The target is bL21, a protein of the bacterial large ribosomal subunit.

Target sequence: MYAVAEIAGMQTQVSEGLRLRVPLLKGEAGAKVQFDKVLAIVDGADIRYGTPLLEGVSVEATIVLHGKGRKVICFKKKRRKGFVLKKGHRQNYTVLSVDKISA

Starting binder sequence: SKIKKAFDILFKFGEENEKLNSLITKFIILIIKILKDKENAKENLKKLIEVAKEIIKEAKKSGKSPKKIEELKIALKIIIEYVEKKIQ

Co-folded model of the target and the binder:
Amino acid sequence: MYAVAEIAGMQTQVSEGLRLRVPLLKGEAGAKVQFDKVLAIVDGADIRYGTPLLEGVSVEATIVLHGKGRKVICFKKKRRKGFVLKKGHRQNYTVLSVDKISA
Amino acid sequence: SKIKKAFDILFKFGEENEKLNSLITKFIILIIKILKDKENAKENLKKLIEVAKEIIKEAKKSGKSPKKIEELKIALKIIIEYVEKKIQ
């Protein structure tokens, strides 16, 4: 059984037992969190979907850790006709462990 | 069933790679859109096929064996055909 849920503004697929990285959430490591914004459930051949969200469906997860994303250094180099510009950004994230999908 | 296996294969690819997770999520959301809005289904089906191509491209970049890539291609074809039947 698989779900498509909105977690911290990001739409992602989840299944029970999955570890995934999401945008930073509030809470301490070990804290339980629940996500009620579930767009679809795919269970075998059965696709259940909401308008736009399914009711009575939730995803329960546990915060494993918070982290900082790898910093990508911007290069200021001219190559051929222009600058090769690579944006450096650092995104804080939360690792979740999906405990249960209540459907 | 054949469609259940196809979805299982697809979602397993999404569990292994964050970029594949994102693309497969987009693929599923587009299926939902097609099933909900039959008037725009043909146009959205074209988009669905394009997302399937992106999924295969990303899976190849991730170093999956040719056998696994072929399995994924077959799974995506089965799912797209399933969606096409639902909108007829």
């Amino acid at each position: 059984m698989y779900a498509v849920a909105e977690i911290a503004g990001m739409q992602t697929q989840v299944s029970e037992g999955l570890r995934l990285r999401v945008p930073l959430l509030k809470g301490e490591a070990g804290a339980k969190v629940q996500f009620d914004k579930v767009l679809a459930i795919v269970d075998g051949a059965d696709i259940r979907y909401g308008t736009p969200l399914l009711e009575g469906v939730s995803v329960e997860a546990t915060i494993v850790l918070h982290g900082k994303g790898r910093k990508v250094i911007c290069f200021k180099k001219k190559r051929r006709k222009g600058f090769v510009l690579k944006k450096g950004h650092r995104q804080n994230y939360t690792v979740l462990s999906v405990d249960k999908i209540s459907a | 069933s054949k469609i259940k296996k196809a979805f299982d294969i697809l979602f397993k690819f999404g569990e292994e790679n964050e970029k594949l997770n994102s693309l497969i999520t987009k693929f599923i959301i587009l299926i939902i859109k097609i099933l909900k809005d039959k008037e725009n289904a043909k146009e959205n089906l074209k988009k669905l096929i394009e997302v399937a191509k992106e999924i295969i491209k990303e899976a190849k970049k991730s170093g999956k064996s040719p056998k696994k890539i072929e399995e994924l291609k077959i799974a995506l074809k089965i799912i797209i055909e399933y969606v096409e039947k639902k909108i007829q």

Every structure and binding effect here is computed by a model rather than measured.

Should the binder mutation N21M be avoided? Not necessarily; it is predicted to be neutral. In the second helix, N21 hydrogen bonds to the target's T12 and the backbone of Q13. Methionine only rests against Q13, so those bonds seem dispensable. The starting design remains the incumbent, the best so far.

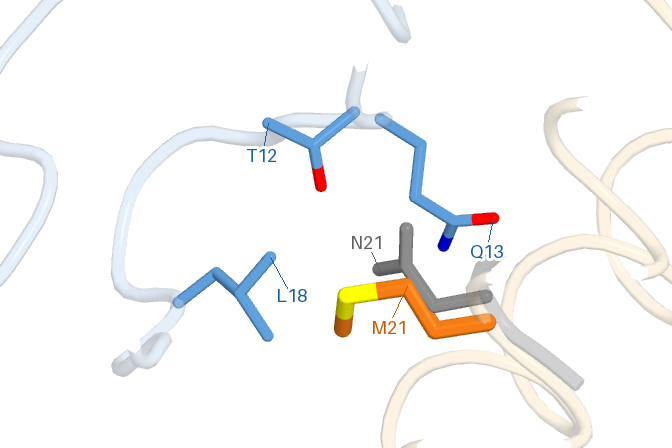
N21M near the target's T12, Q13 and L18, with the old side chain gray, the new one orange and target residues blue. Here and below, any dashes link polar atoms that lie close in one sampled model; a bond that most other predictions lack is treated as absent in the text.

If T25V were the only difference from the incumbent, would predicted binding remain the same? No, it would increase. One turn along, T25 lies against the target's Q11 and T12 and hydrogen bonds to the backbone of Q13. Valine swaps the hydroxyl for a methyl and packs against all three, suggesting that nonpolar contact serves better on this strand. T25V is carried forward.

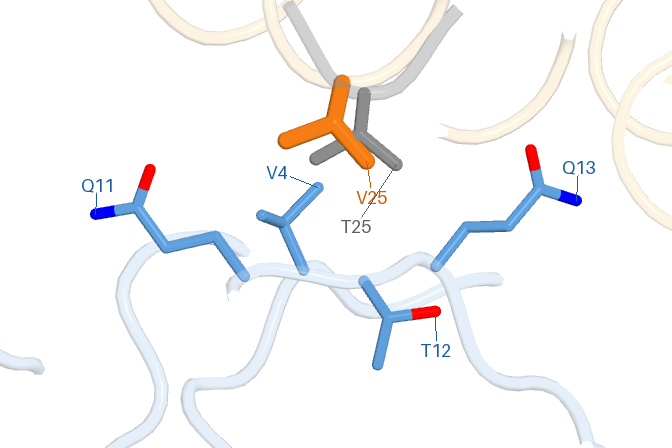
T25V with the target's V4, Q11, T12 and Q13.

Does the E15H variant retain less predicted affinity than the incumbent? Yes, it retains less. In the first helix, E15 hydrogen bonds to the target's S15 and leans on L18. Histidine keeps only the L18 contact, and binder N21 loses its bond to the target's Q13 backbone. The ring is probably a poorer partner for serine than the flexible carboxylate.

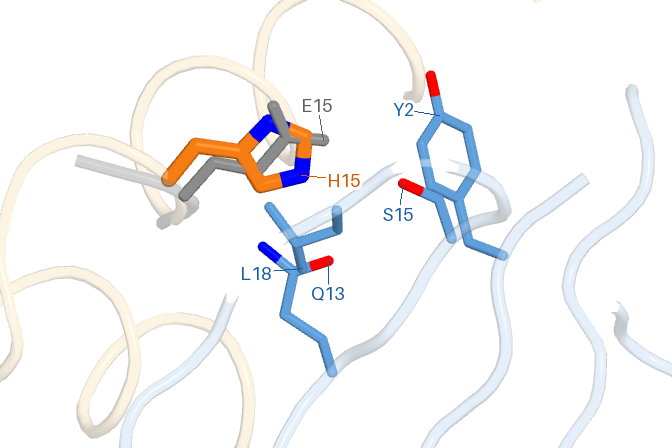
E15H with the target's Y2, Q13, S15 and L18.

Is a variant with F11M and K36I expected to keep, gain or lose binding? It is likely to lose binding. Methionine preserves F11's contacts with the target's Y2, Q13 and V42. Isoleucine stays on the target's Y49 but cannot make lysine's hydrogen bond to the G50 backbone. Neighboring contacts also shift, and neither mutation can be blamed alone.

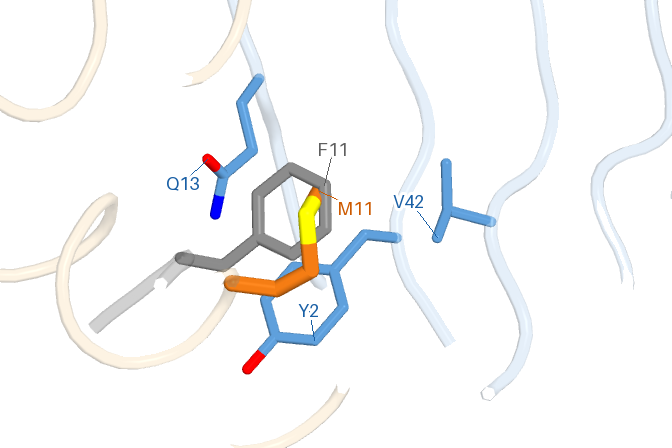
F11M with the target's Y2, Q13 and V42.

Do I3V and I32V together raise predicted binding? They do. Each removes one carbon. V3 still touches the target's A45, while V32 keeps Y49 and lets go of A40. Binder L35 now reaches the target's I47, so the smaller side chains may let the helices settle closer, though the credit cannot be divided. Both join the incumbent.

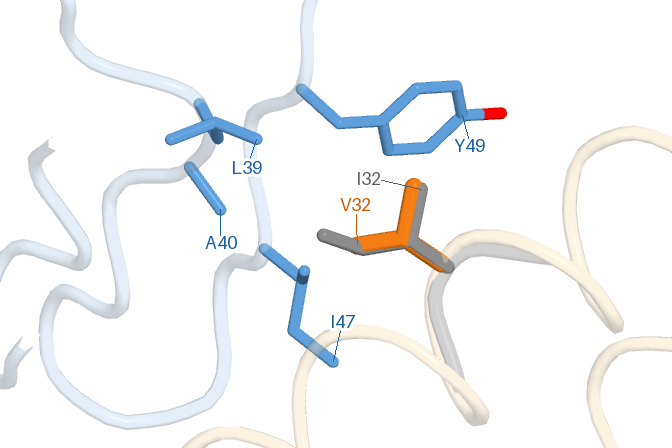
I32V with the target's L39, A40, I47 and Y49.

Might K4R with F11Y make this a weaker binder? Yes, far weaker in the prediction. In the incumbent, K4 touches the target's G44 and F11 nestles among Y2, Q13 and V42. The variant cannot be placed reliably on the target, leaving no new contacts to explain the loss.

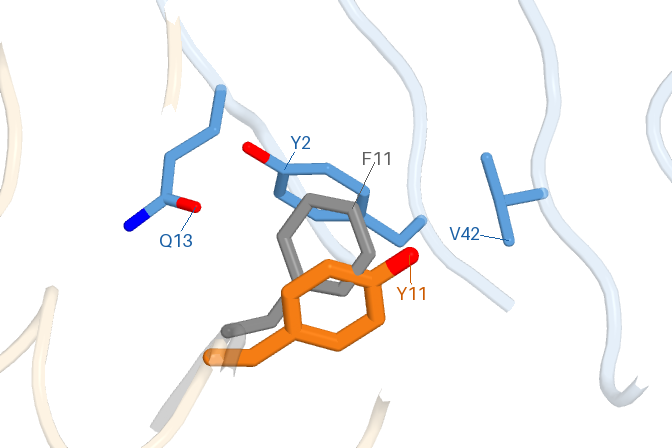
F11Y with the target's Y2, Q13 and V42.

Should L35R be avoided? Yes, predicted binding drops sharply. Late in the second helix, L35 covers the target's I47 and Y49. Arginine touches both, but brings a charge to a greasy patch that presumably suits leucine. Farther away, binder E15 loses its bond to the target's S15.

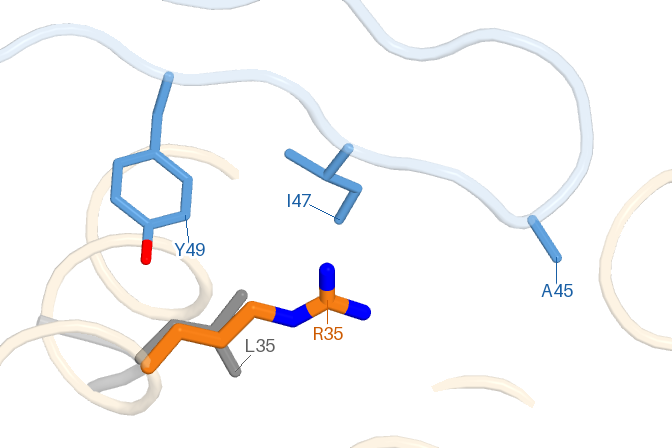
L35R with the target's A45, I47 and Y49.

With S1N and K4Q as the only changes, would predicted binding hold steady? No, it would decrease. Either residue at position 1 merely grazes the target's A45, and glutamine touches G44 as lysine does. Binder D8 loses its hydrogen bond and packing with the target's Y2, but the local contacts do not show why.

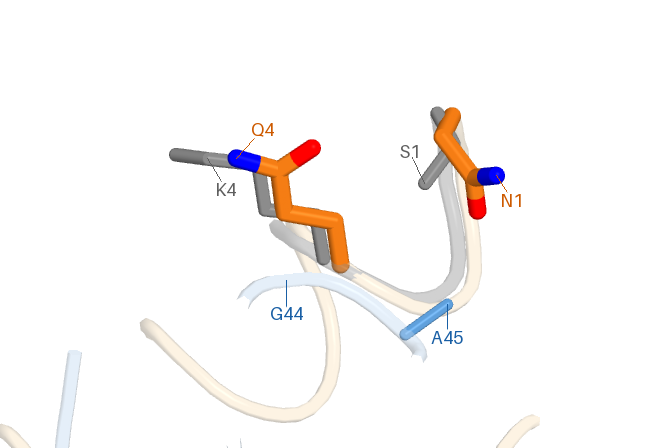
K4Q and S1N with the target's G44 and A45.

Does the variant with E15Q and I31V retain less predicted affinity? Yes, much less. Glutamine, like histidine, keeps the target's L18 but misses the bond to S15, while position 31 hardly meets I47 either way. Binder D8 and F11 also lose their hydrogen bonds to the target. This fits a preference for glutamate at 15, though I31V may contribute.

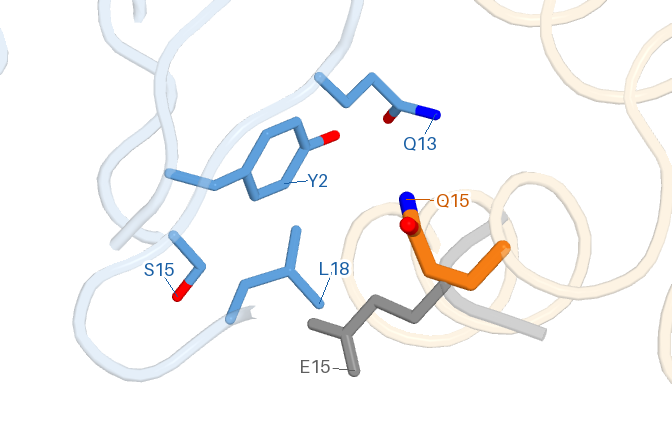
E15Q with the target's Y2, Q13, S15 and L18.

Would you expect L35V to keep, gain or lose binding? It is likely to lose a great deal. The shorter valine still meets the target's Y49 but no longer reaches I47. Together with the arginine result, this suggests that position 35 needs both length and nonpolar character.

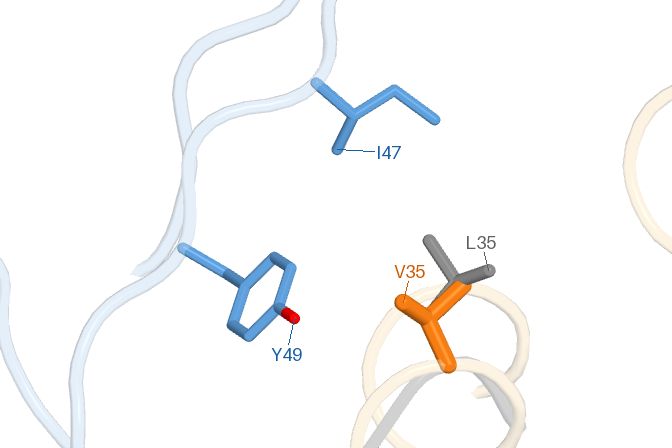
L35V with the target's I47 and Y49.

Does K46R raise predicted binding? It doesn't; binding is flat. This third-helix position makes no lasting contact with the target as lysine or arginine, and the charge is unchanged. The incumbent keeps lysine.

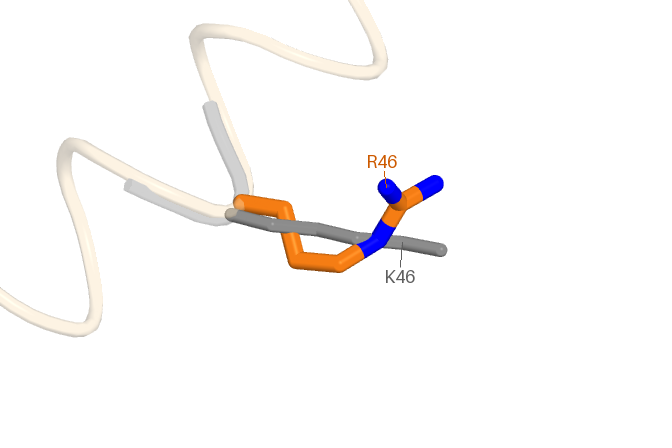
K46R, with no target residue close enough to be drawn.

Could D8M make this a weaker binder? Yes, it is predicted to be weaker. In the first helix, D8 touches the target's Y2 and hydrogen bonds to it. Methionine only brushes that tyrosine, and binder E15 loses its bond to the target's S15. A short polar partner seems to suit Y2 here.

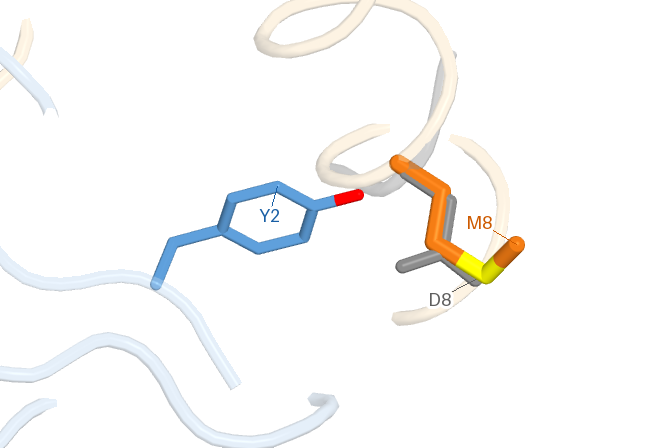
D8M with the target's Y2.

Should the pair K4E and K36E be avoided? Not necessarily; it is neutral in the model. The glutamates keep the lysines' contacts with the target's G44 and Y49, although the bond to the G50 backbone disappears. Unless the effects cancel, neither that bond nor these positive charges matter much. The incumbent stands.

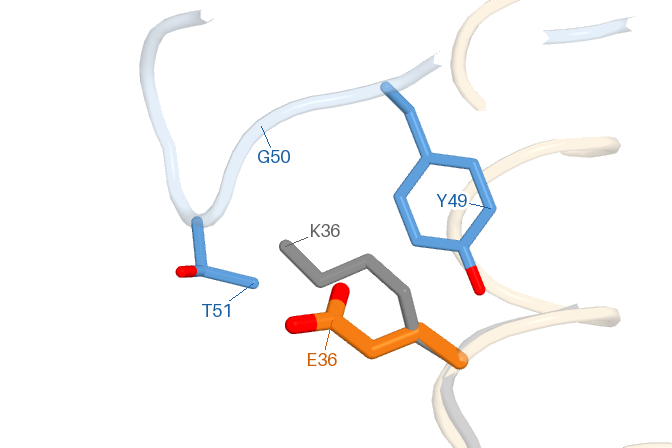
K36E with the target's Y49, G50 and T51.

If F11Y alone separated a variant from the incumbent, would predicted binding be the same? No, it would fall steeply. Phenylalanine's fit among the target's Y2, Q13 and V42 gives way to no dependable placement at all. The added hydroxyl thus does this without K4R, perhaps because the site has no room for it.

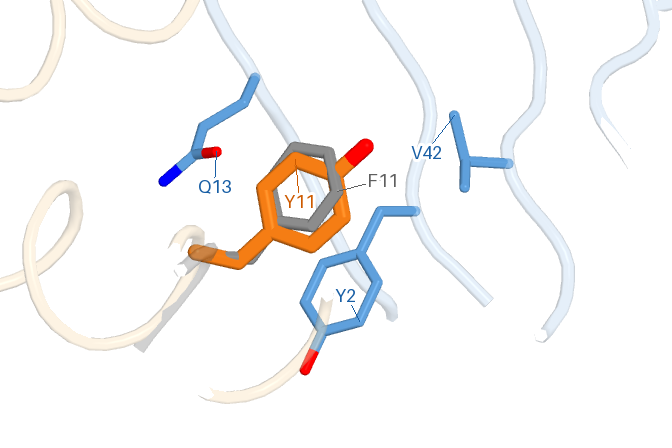
F11Y with the target's Y2, Q13 and V42.

Does a variant with E18W and Y82G retain less predicted affinity? Yes, far less. Tryptophan trades E18's salt bridge with the target's R21 for packing on M10 and R21. In the fourth helix, glycine gives up Y82's packing and hydrogen bond at the target's A45, and may also loosen the helix. Either change could be responsible.

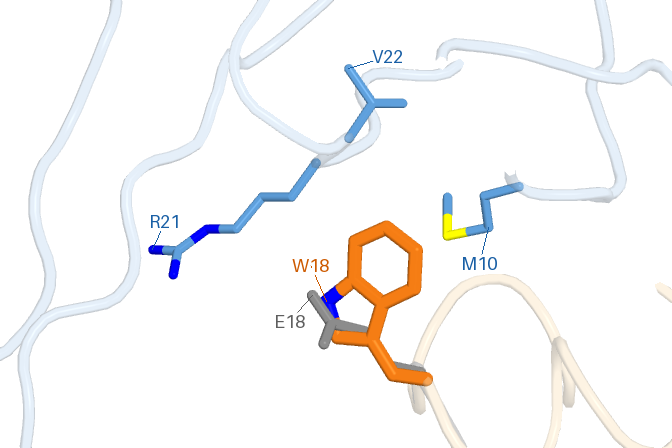
E18W with the target's M10, R21 and V22.

Are F7W and L35V together expected to keep, gain or lose binding? They are likely to lose it heavily. Tryptophan covers the target's V42 and I47 just as F7 does, while V35 again falls short of I47. Since L35V alone causes a large predicted loss, this step shows only that tryptophan does not rescue it.

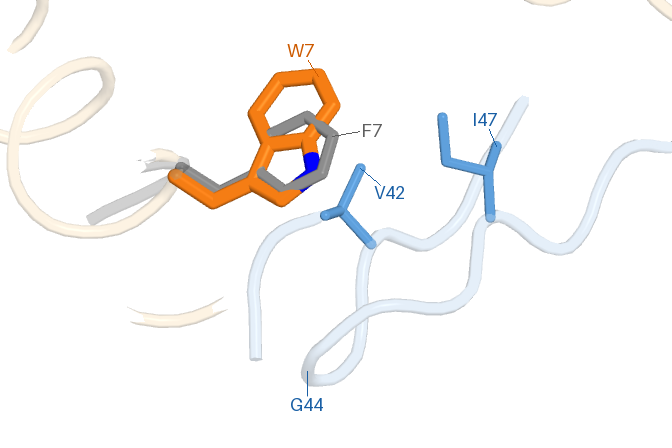
F7W with the target's V42, G44 and I47.

Does I29L raise predicted binding? It does. Midway along the second helix, I29 rests on the target's V4. Leucine, which branches farther from the backbone, keeps V4 and also reaches L39, probably filling this hydrophobic patch more fully. I29L enters the incumbent.

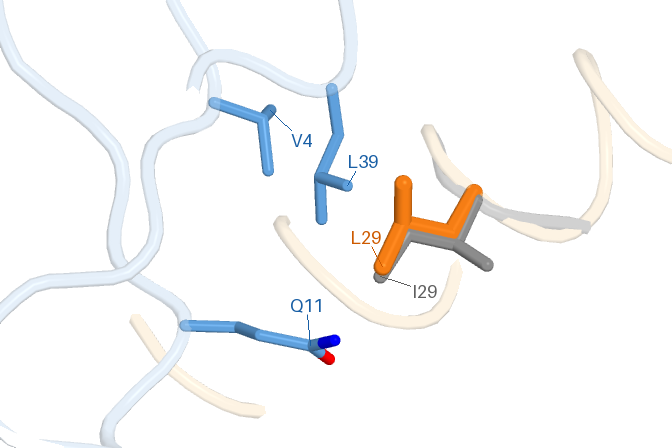
I29L with the target's V4, Q11 and L39.

With L29 in place, does F11Y make this a weaker binder? Yes, far weaker by prediction. Tyrosine keeps the target's Y2 and Q13 and forms hydrogen bonds with S15, but gives up V42 and the backbone bond to Q13. Binder D8 and E15 lose their bonds to the target's Y2 and S15. The hydroxyl appears to draw the ring out of its site and displace useful partners.

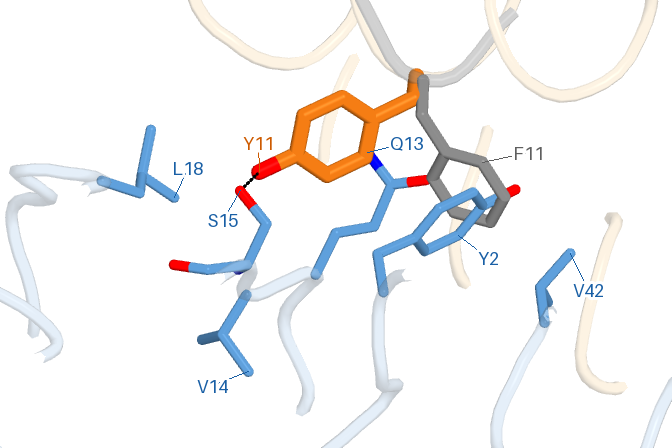
F11Y with the target's Y2, Q13, V14, S15, L18 and V42.

The best design overall carries I3V, T25V, I29L and I32V. It is predicted to bind far better than the starting design, and its interface is modelled with confidence.

Final binder sequence: SKVKKAFDILFKFGEENEKLNSLIVKFILLIVKILKDKENAKENLKKLIEVAKEIIKEAKKSGKSPKKIEELKIALKIIIEYVEKKIQ

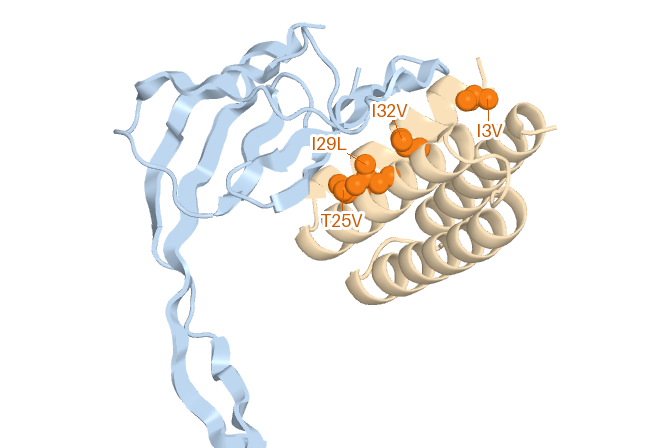
The whole final complex, with the target pale blue, the binder pale orange and side chains that differ from the start as orange spheres.

The predictions favor a binder that lays well-fitted nonpolar side chains across this target's strands. On the second helix, that means valine at 25 against the target's Q11 to Q13, leucine at 29 spanning V4 and L39, and leucine at 35 spanning I47 and Y49. Valines at 3 and 32 are favored as a pair. On the first helix, phenylalanine at 11 belongs among the target's Y2, Q13 and V42, with binder F7 covering V42 and I47.

Around this core, the predictions favor aspartate at 8 for the target's Y2 and glutamate at 15 for its S15. Binder E18, paired with the target's R21, and Y82, on its A45, also seem worth keeping, though they are only tested together. Position 21 tolerates methionine, 46 tolerates arginine, and 4 and 36 jointly accept glutamate. The changes to avoid, on these predictions, are tyrosine at 11, a shorter or charged residue at 35, and replacements at 8 or 15 that give up their hydrogen bonds.